The target is HypA, a nickel metallochaperone for hydrogenase maturation, from an Acidimicrobiia bacterium: MHEASALRALVAKVIESAAGARVTSIHVAVGTGSHLSTEQIARALPIFTHGSVAEHAQVFFEAARIDDDPADVRLVSIEVE

The starting design is a 65-residue minibinder: SAEELRRLKERLTEAIRRGGARGEEEAVDLLIEIFFYYSYRGRPDEFDAFLARIRRFVREVRAAA

Backbone model:
């Protein structure tokens, strides 16, 4: 399932970007043609980061940029402690 | 379909019983698939209830081992 792969990639990128630091905030841009909705991401992230450094991170959504791939879900940034 | 969900849940149960790194990895993948099944049908509360049952099942399997 395309959505499942995109979610797995997002979770993996958050953990990888954290480099062991505790994540406080995750900022995501969701393309207008993406199969993942902001609601799905907001529900899924706490579930699938459970037990990790990102487990308690707050999720923020940003507007997709004009030059973003419309099908894409992009990790914009994270904040760490 | 309902049959697809039933098969996903059976595979999840099998992966949890198998355990180990590969079993855990497969279980996460299957759980993500089941999450989207309920999400696309507008039934996220049913996924939440299912997840609670799965977490209990994992504890039971670990206690039996």
């Amino acid at each position: 399932m395309h959505e499942a792969s995109a979610l797995r990639a997002l979770v993996a990128k958050v953990i990888e970007s954290a480099a062991g630091a505790r994540v406080t905030s995750i900022h995501v841009a969701v393309g207008t043609g993406s199969h993942l909705s902001t609601e799905q991401i907001a529900r899924a992230l706490p579930i699938f980061t459970h037990g990790s450094v990102a487990e308690h991170a707050q999720v923020f959504f940003e507007a997709a940029r004009i030059d973003d791939d419309p099908a894409d879900v992009r990790l914009v940034s994270i904040e760490v402690e | 379909s309902a049959e697809e969900l039933r098969r996903l849940k059976e595979r999840l149960t099998e992966a949890i019983r198998r355990g180990g790194a590969r079993g855990e990895e497969e279980a996460v993948d299957l759980l993500i698939e089941i999450f989207f099944y309920y999400s696309y049908r507008g039934r996220p509360d049913e996924f939440d209830a299912f997840l609670a049952r799965i977490r209990r099942f994992v504890r039971e399997v670990r206690a039996a081992a």

The site is mostly helical. It includes target A4, L7, A44, I47 and F48, along with the polar E3, S5, R8, Q40 and R43. The binder covers it mainly with helix 2, helped by helix 3. All structures and binding outcomes here are computed, not measured.

## Step 1: I32L + F36Y + R55S

Think of I32L + F36Y + R55S as a large downgrade to predicted binding. In the starting design, binder I32 packs against target A4, R8 and F48, and binder F36 against target M1, E3, A4, L7, L36 and Q40. Binder R55 only grazes target H50. The variant has no reliable pose, and this step cannot separate the three changes.

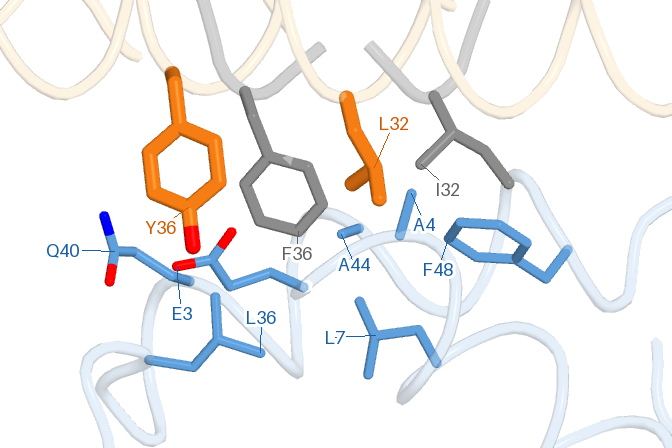
F36Y and I32L near target A4, L7, L36 and F48, with old side chains gray, new ones orange and target residues blue. The close-ups each come from a single predicted structure, whose polar contacts are dashed; the discussion ignores those that don't recur across predictions.

## Step 2: F35L

The F35L variant, set against the working design, is predicted to be a weaker binder. On helix 2, F35 lies across target R43, A44, I47 and F48. With leucine there is no dependable pose, perhaps because the smaller side chain cannot cover that broad patch.

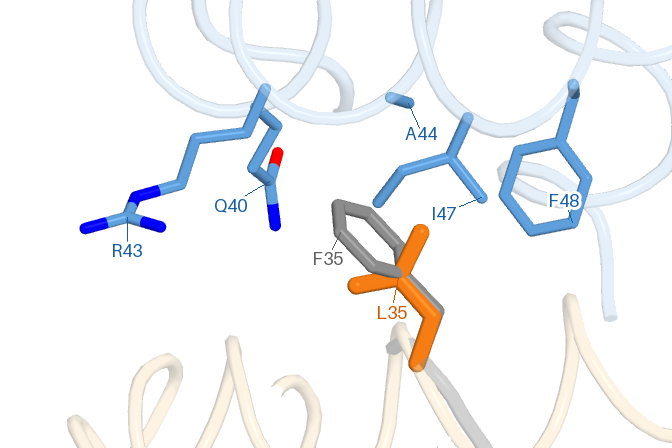
F35L laid onto the earlier design's pose, near target R43, A44, I47 and F48.

## Step 3: D29N

D29N is predicted to bind far more loosely than the working design. Binder D29 forms a salt bridge with target R8. Asparagine is similar in size but uncharged, and the variant cannot be placed confidently, which suggests the negative charge matters.

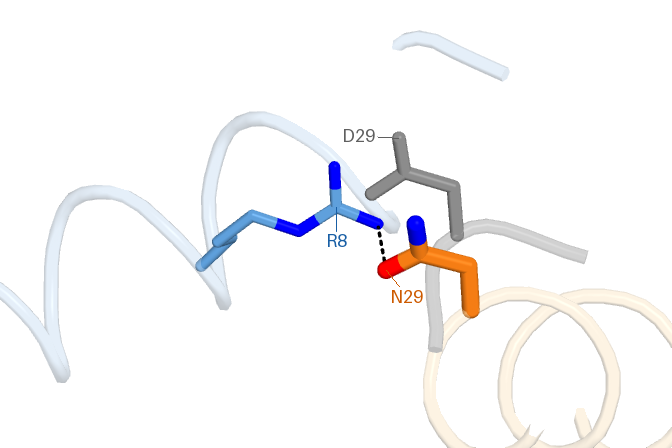
D29N beside target R8.

## Step 4: I32L

With I32L in place, predicted binding falls sharply. No clear pose replaces the packing of binder I32 on target A4, R8 and F48. Leucine is about as hydrophobic but branches farther from the backbone, so shape is the likely issue. This change alone could account for step 1.

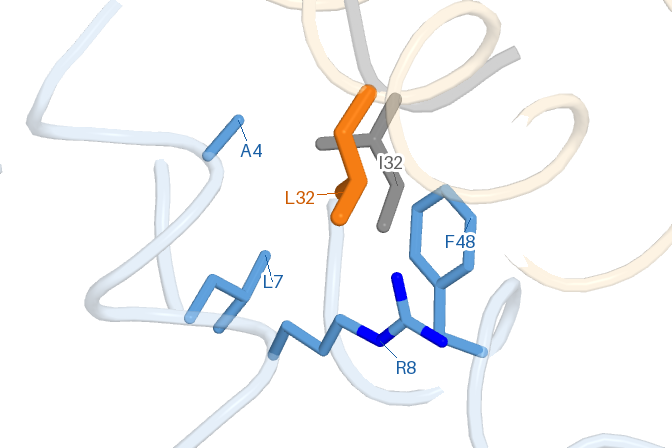
I32L among target A4, L7, R8 and F48.

## Step 5: E24D + L31M + I32Y

The E24D + L31M + I32Y variant is expected to bind about as tightly as the working design, which is kept. Binder Y32 retains the isoleucine's contacts and adds target L7, so a larger side chain can fit, at least in this combination. Binder M31 only brushes target F48, where leucine packed, and position 24 stays off the interface. Binder V28 gains target R8, while binder Y40 loses a hydrogen bond to the backbone of target H35.

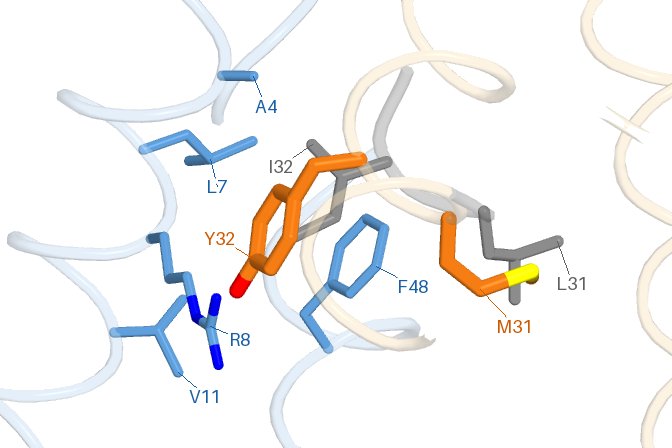
I32Y and L31M near target A4, L7, R8 and F48.

## Step 6: S39D

Think of S39D as an upgrade to predicted binding; it joins the working design. Serine and aspartate at this helix 2 position both hydrogen-bond to target Q40, so the contacts do not explain the gain. A charged acceptor may make a better bond, or benefit from the positive charge of nearby target R43.

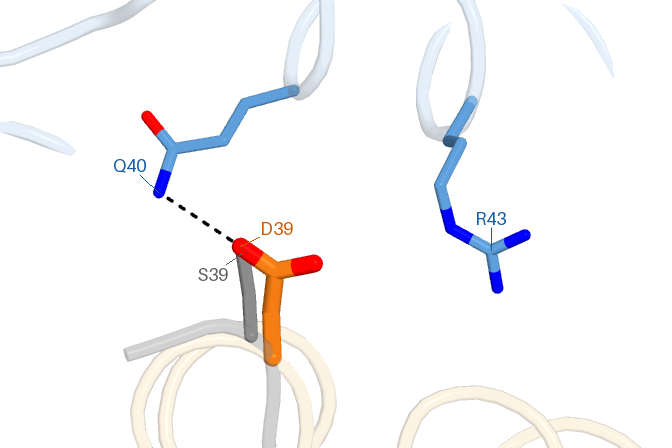
S39D near target Q40 and R43.

## Step 7: L31F + I32Q + D39N

The L31F + I32Q + D39N variant, set against the working design, is a far weaker binder in the prediction. It enlarges a binder side chain on target F48, puts an amide where isoleucine now packs on target A4, L7, R8 and F48, and removes the charge beside target Q40. No reliable pose remains, and any of the three could contribute.

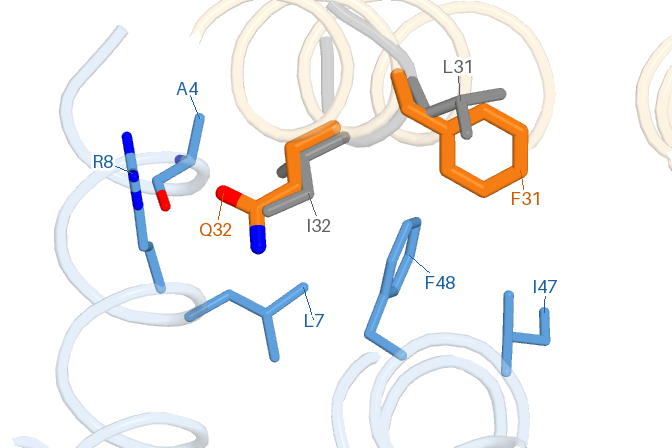
I32Q and L31F laid onto the earlier design's pose, near target A4, L7, R8 and F48.

## Step 8: D29E

D29E is predicted to be looser than the working design. Glutamate keeps the charge, but here it hardly reaches target R8 and the salt bridge disappears. On helix 3, binder D48 loses its salt bridge to target R43 and binder L51 leaves target I47. The longer acid seems poorly placed in this background.

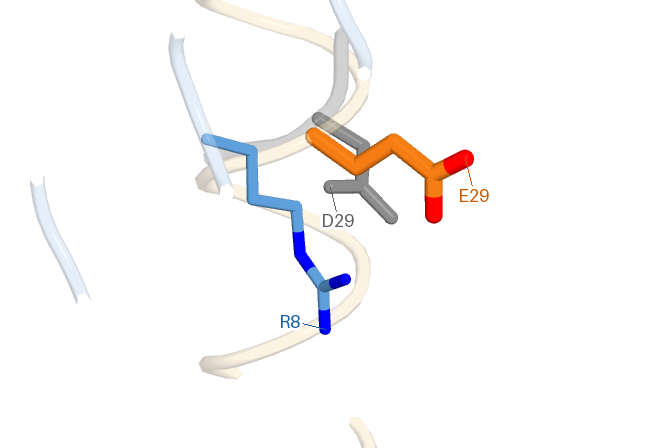
D29E beside target R8.

## Step 9: G23S

With G23S in place, computed binding drops steeply and the pose becomes uncertain. Binder G23, early in helix 2, has no lasting target contact, so the interface offers no explanation. The binder's own fold may need glycine's small size or backbone freedom here.

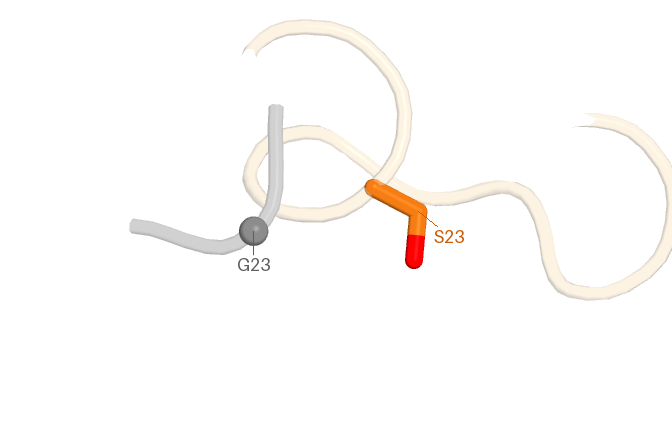
G23S, with no target residue close enough to draw.

## Step 10: I32F + F35W + F47W

The I32F + F35W + F47W variant is expected to bind much less tightly than the working design. All three binder side chains grow: the two on helix 2 that pack against target F48 and its neighbours, and the one on helix 3 that rests on target I47. No convincing pose results. Their combined bulk may crowd the interface, though none is isolated.

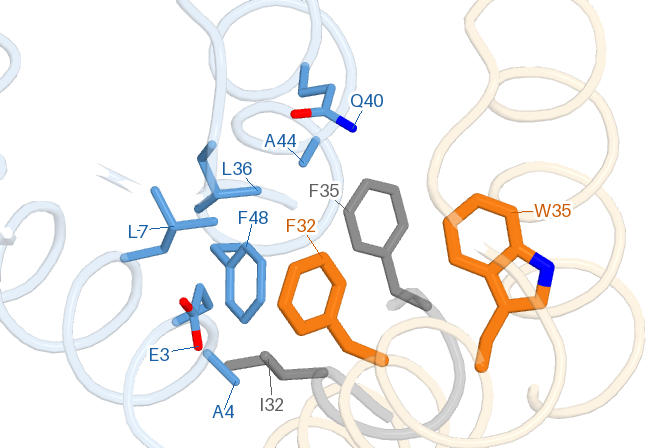
I32F and F35W near target A4, L7, A44 and F48.

## Step 11: R18S

Think of R18S as neutral for predicted binding; it is not adopted at this step. Neither arginine nor serine at this helix 1 position holds a target contact. The salt bridge from binder D48 to target R43 disappears at no evident cost, suggesting it is dispensable.

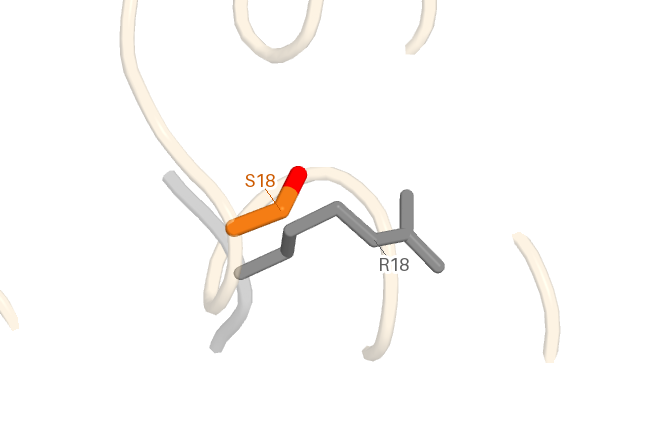
R18S, with no target residue close enough to draw.

## Step 12: D29Y

The D29Y variant, set against the working design, is modelled as a much weaker binder. A bulky, neutral ring replaces the acid paired with target R8, and no trustworthy pose is found. As with asparagine, losing the charge is a likely cause.

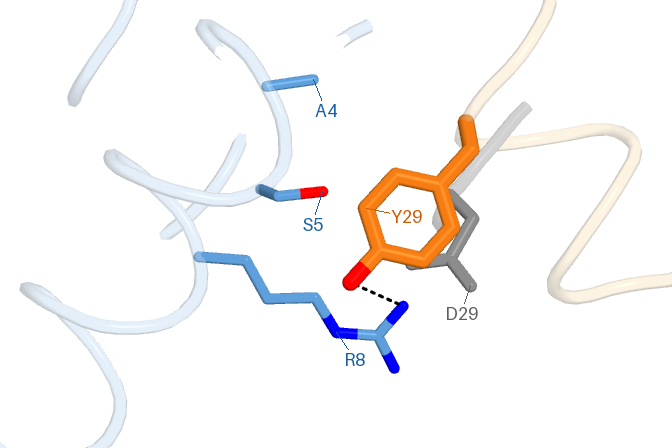
D29Y near target A4, S5 and R8.

## Step 13: A21R + D29E + Y40E

A21R + D29E + Y40E is predicted to be tighter than the working design, and all three changes carry forward. This time binder E29 makes the salt bridge to target R8, and it also packs against and hydrogen-bonds to target S5. Binder E40 gives up the tyrosine's packing and hydrogen bond with target E3 and only skims target Q40. Position 21 makes no steady contact before or after.

Elsewhere, binder V28 gains target R8 and binder R55 hydrogen-bonds to target H50. Binder F36 leaves target A4 and L7, and binder D39 loses its bond to target Q40. Since D29E alone lowered predicted binding, the accompanying changes may shift the pose to suit the longer acid.

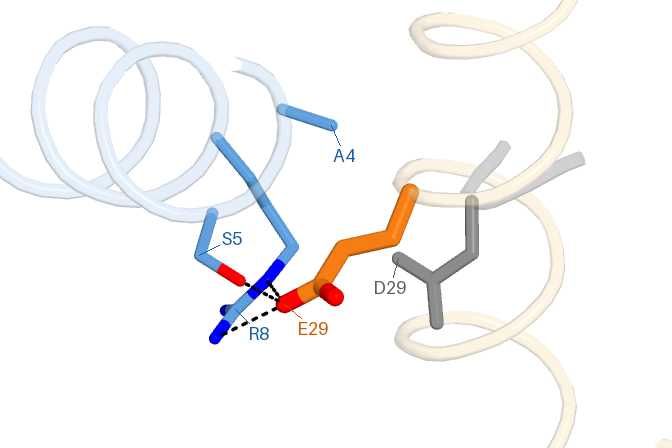
D29E near target A4, S5 and R8.

## Step 14: L31F

With L31F in place, predicted binding falls a long way. Binder L31 packs on target F48, and with phenylalanine the pose is unresolved. A rigid ring may not fit where leucine does and flexible methionine was tolerated. This may also have contributed to step 7.

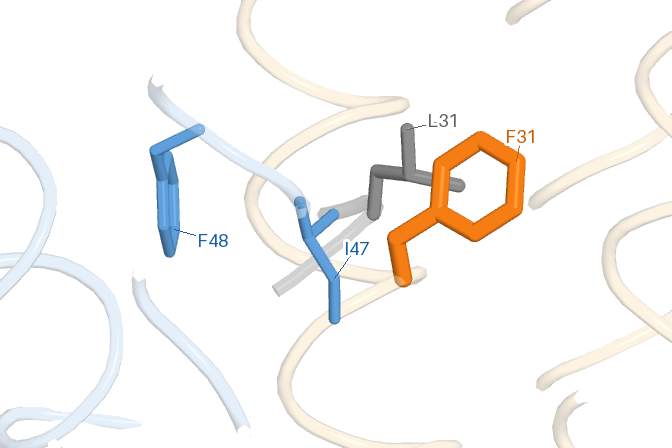
L31F near target I47 and F48.

## Step 15: T13I + R18S + D48R

The T13I + R18S + D48R variant is expected to bind more tightly and becomes the working design. Binder positions 13 and 18 on helix 1 and 48 on helix 3 have no steady target contact before or after, so contacts cannot explain the gain. R18S alone was neutral earlier. An effect on the binder's fold is possible, but no single change can be credited.

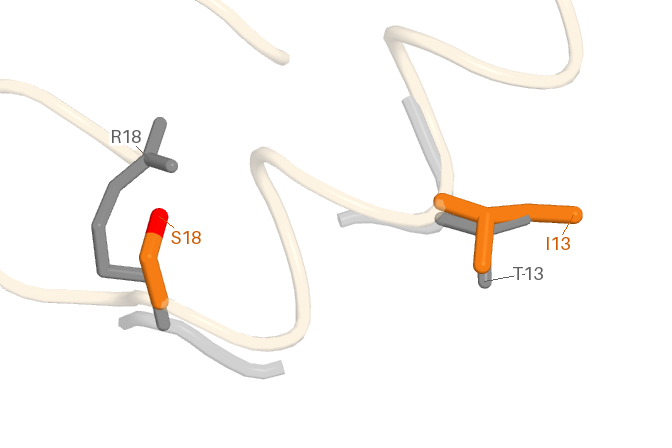
T13I and R18S, with no target residue close enough to draw.

## Step 16: F47M

Think of F47M as making no real difference to predicted binding; the working design keeps phenylalanine. Methionine at this helix 3 position loses the packing on target I47, while binder F36 regains target L7. Either the ring contributes little or the two effects offset each other.

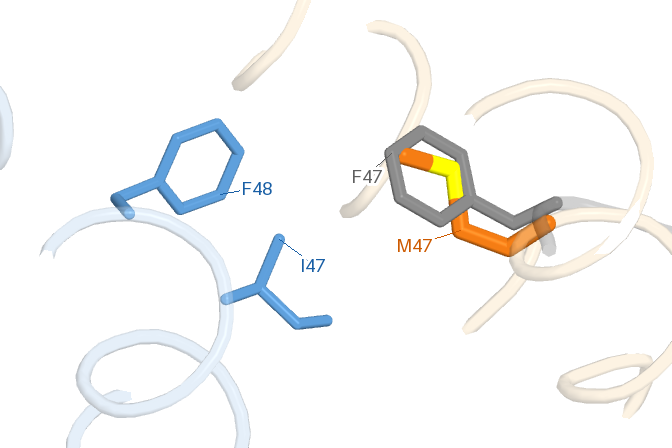
F47M near target I47 and F48.

## The resulting design

The best design comes from step 15 and carries T13I + R18S + A21R + D29E + S39D + Y40E + D48R. It has a confidently modelled interface and is predicted to bind far better than the start.

Its sequence is: SAEELRRLKERLIEAIRSGGRRGEEEAVELLIEIFFYYDERGRPDEFRAFLARIRRFVREVRAAA

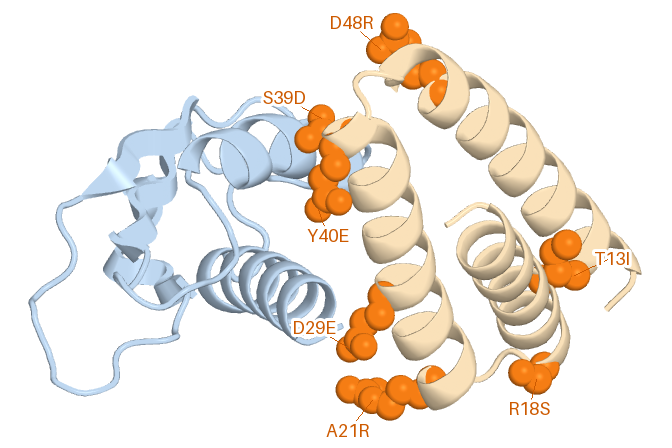
The whole final complex, with the target pale blue, the binder pale orange and side chains that differ from the start as orange spheres.

## What this target wants

The predictions favor a closely fitted hydrophobic face on binder helix 2. L31 meets target F48, I32 sits among target A4, L7, R8 and F48, and F35 spans target R43, A44, I47 and F48. Binder F36, never changed alone, covers target E3, L36 and Q40. Binder V28 on target R8, E33 on target M1 and A4, and the more replaceable F47 on target I47 add further packing.

They also favor an acid for each of the site's two arginines. Binder position 29 pairs with target R8, with aspartate or glutamate preferred depending on the rest of the design. Binder D39 ends up in a salt bridge with target R43.

The predictions argue against neutral residues at binder position 29, phenylalanine at 31, leucine at 32 or 35, and enlarging 32, 35 and 47 together. They also favor keeping binder G23, even though it holds no contact with the target.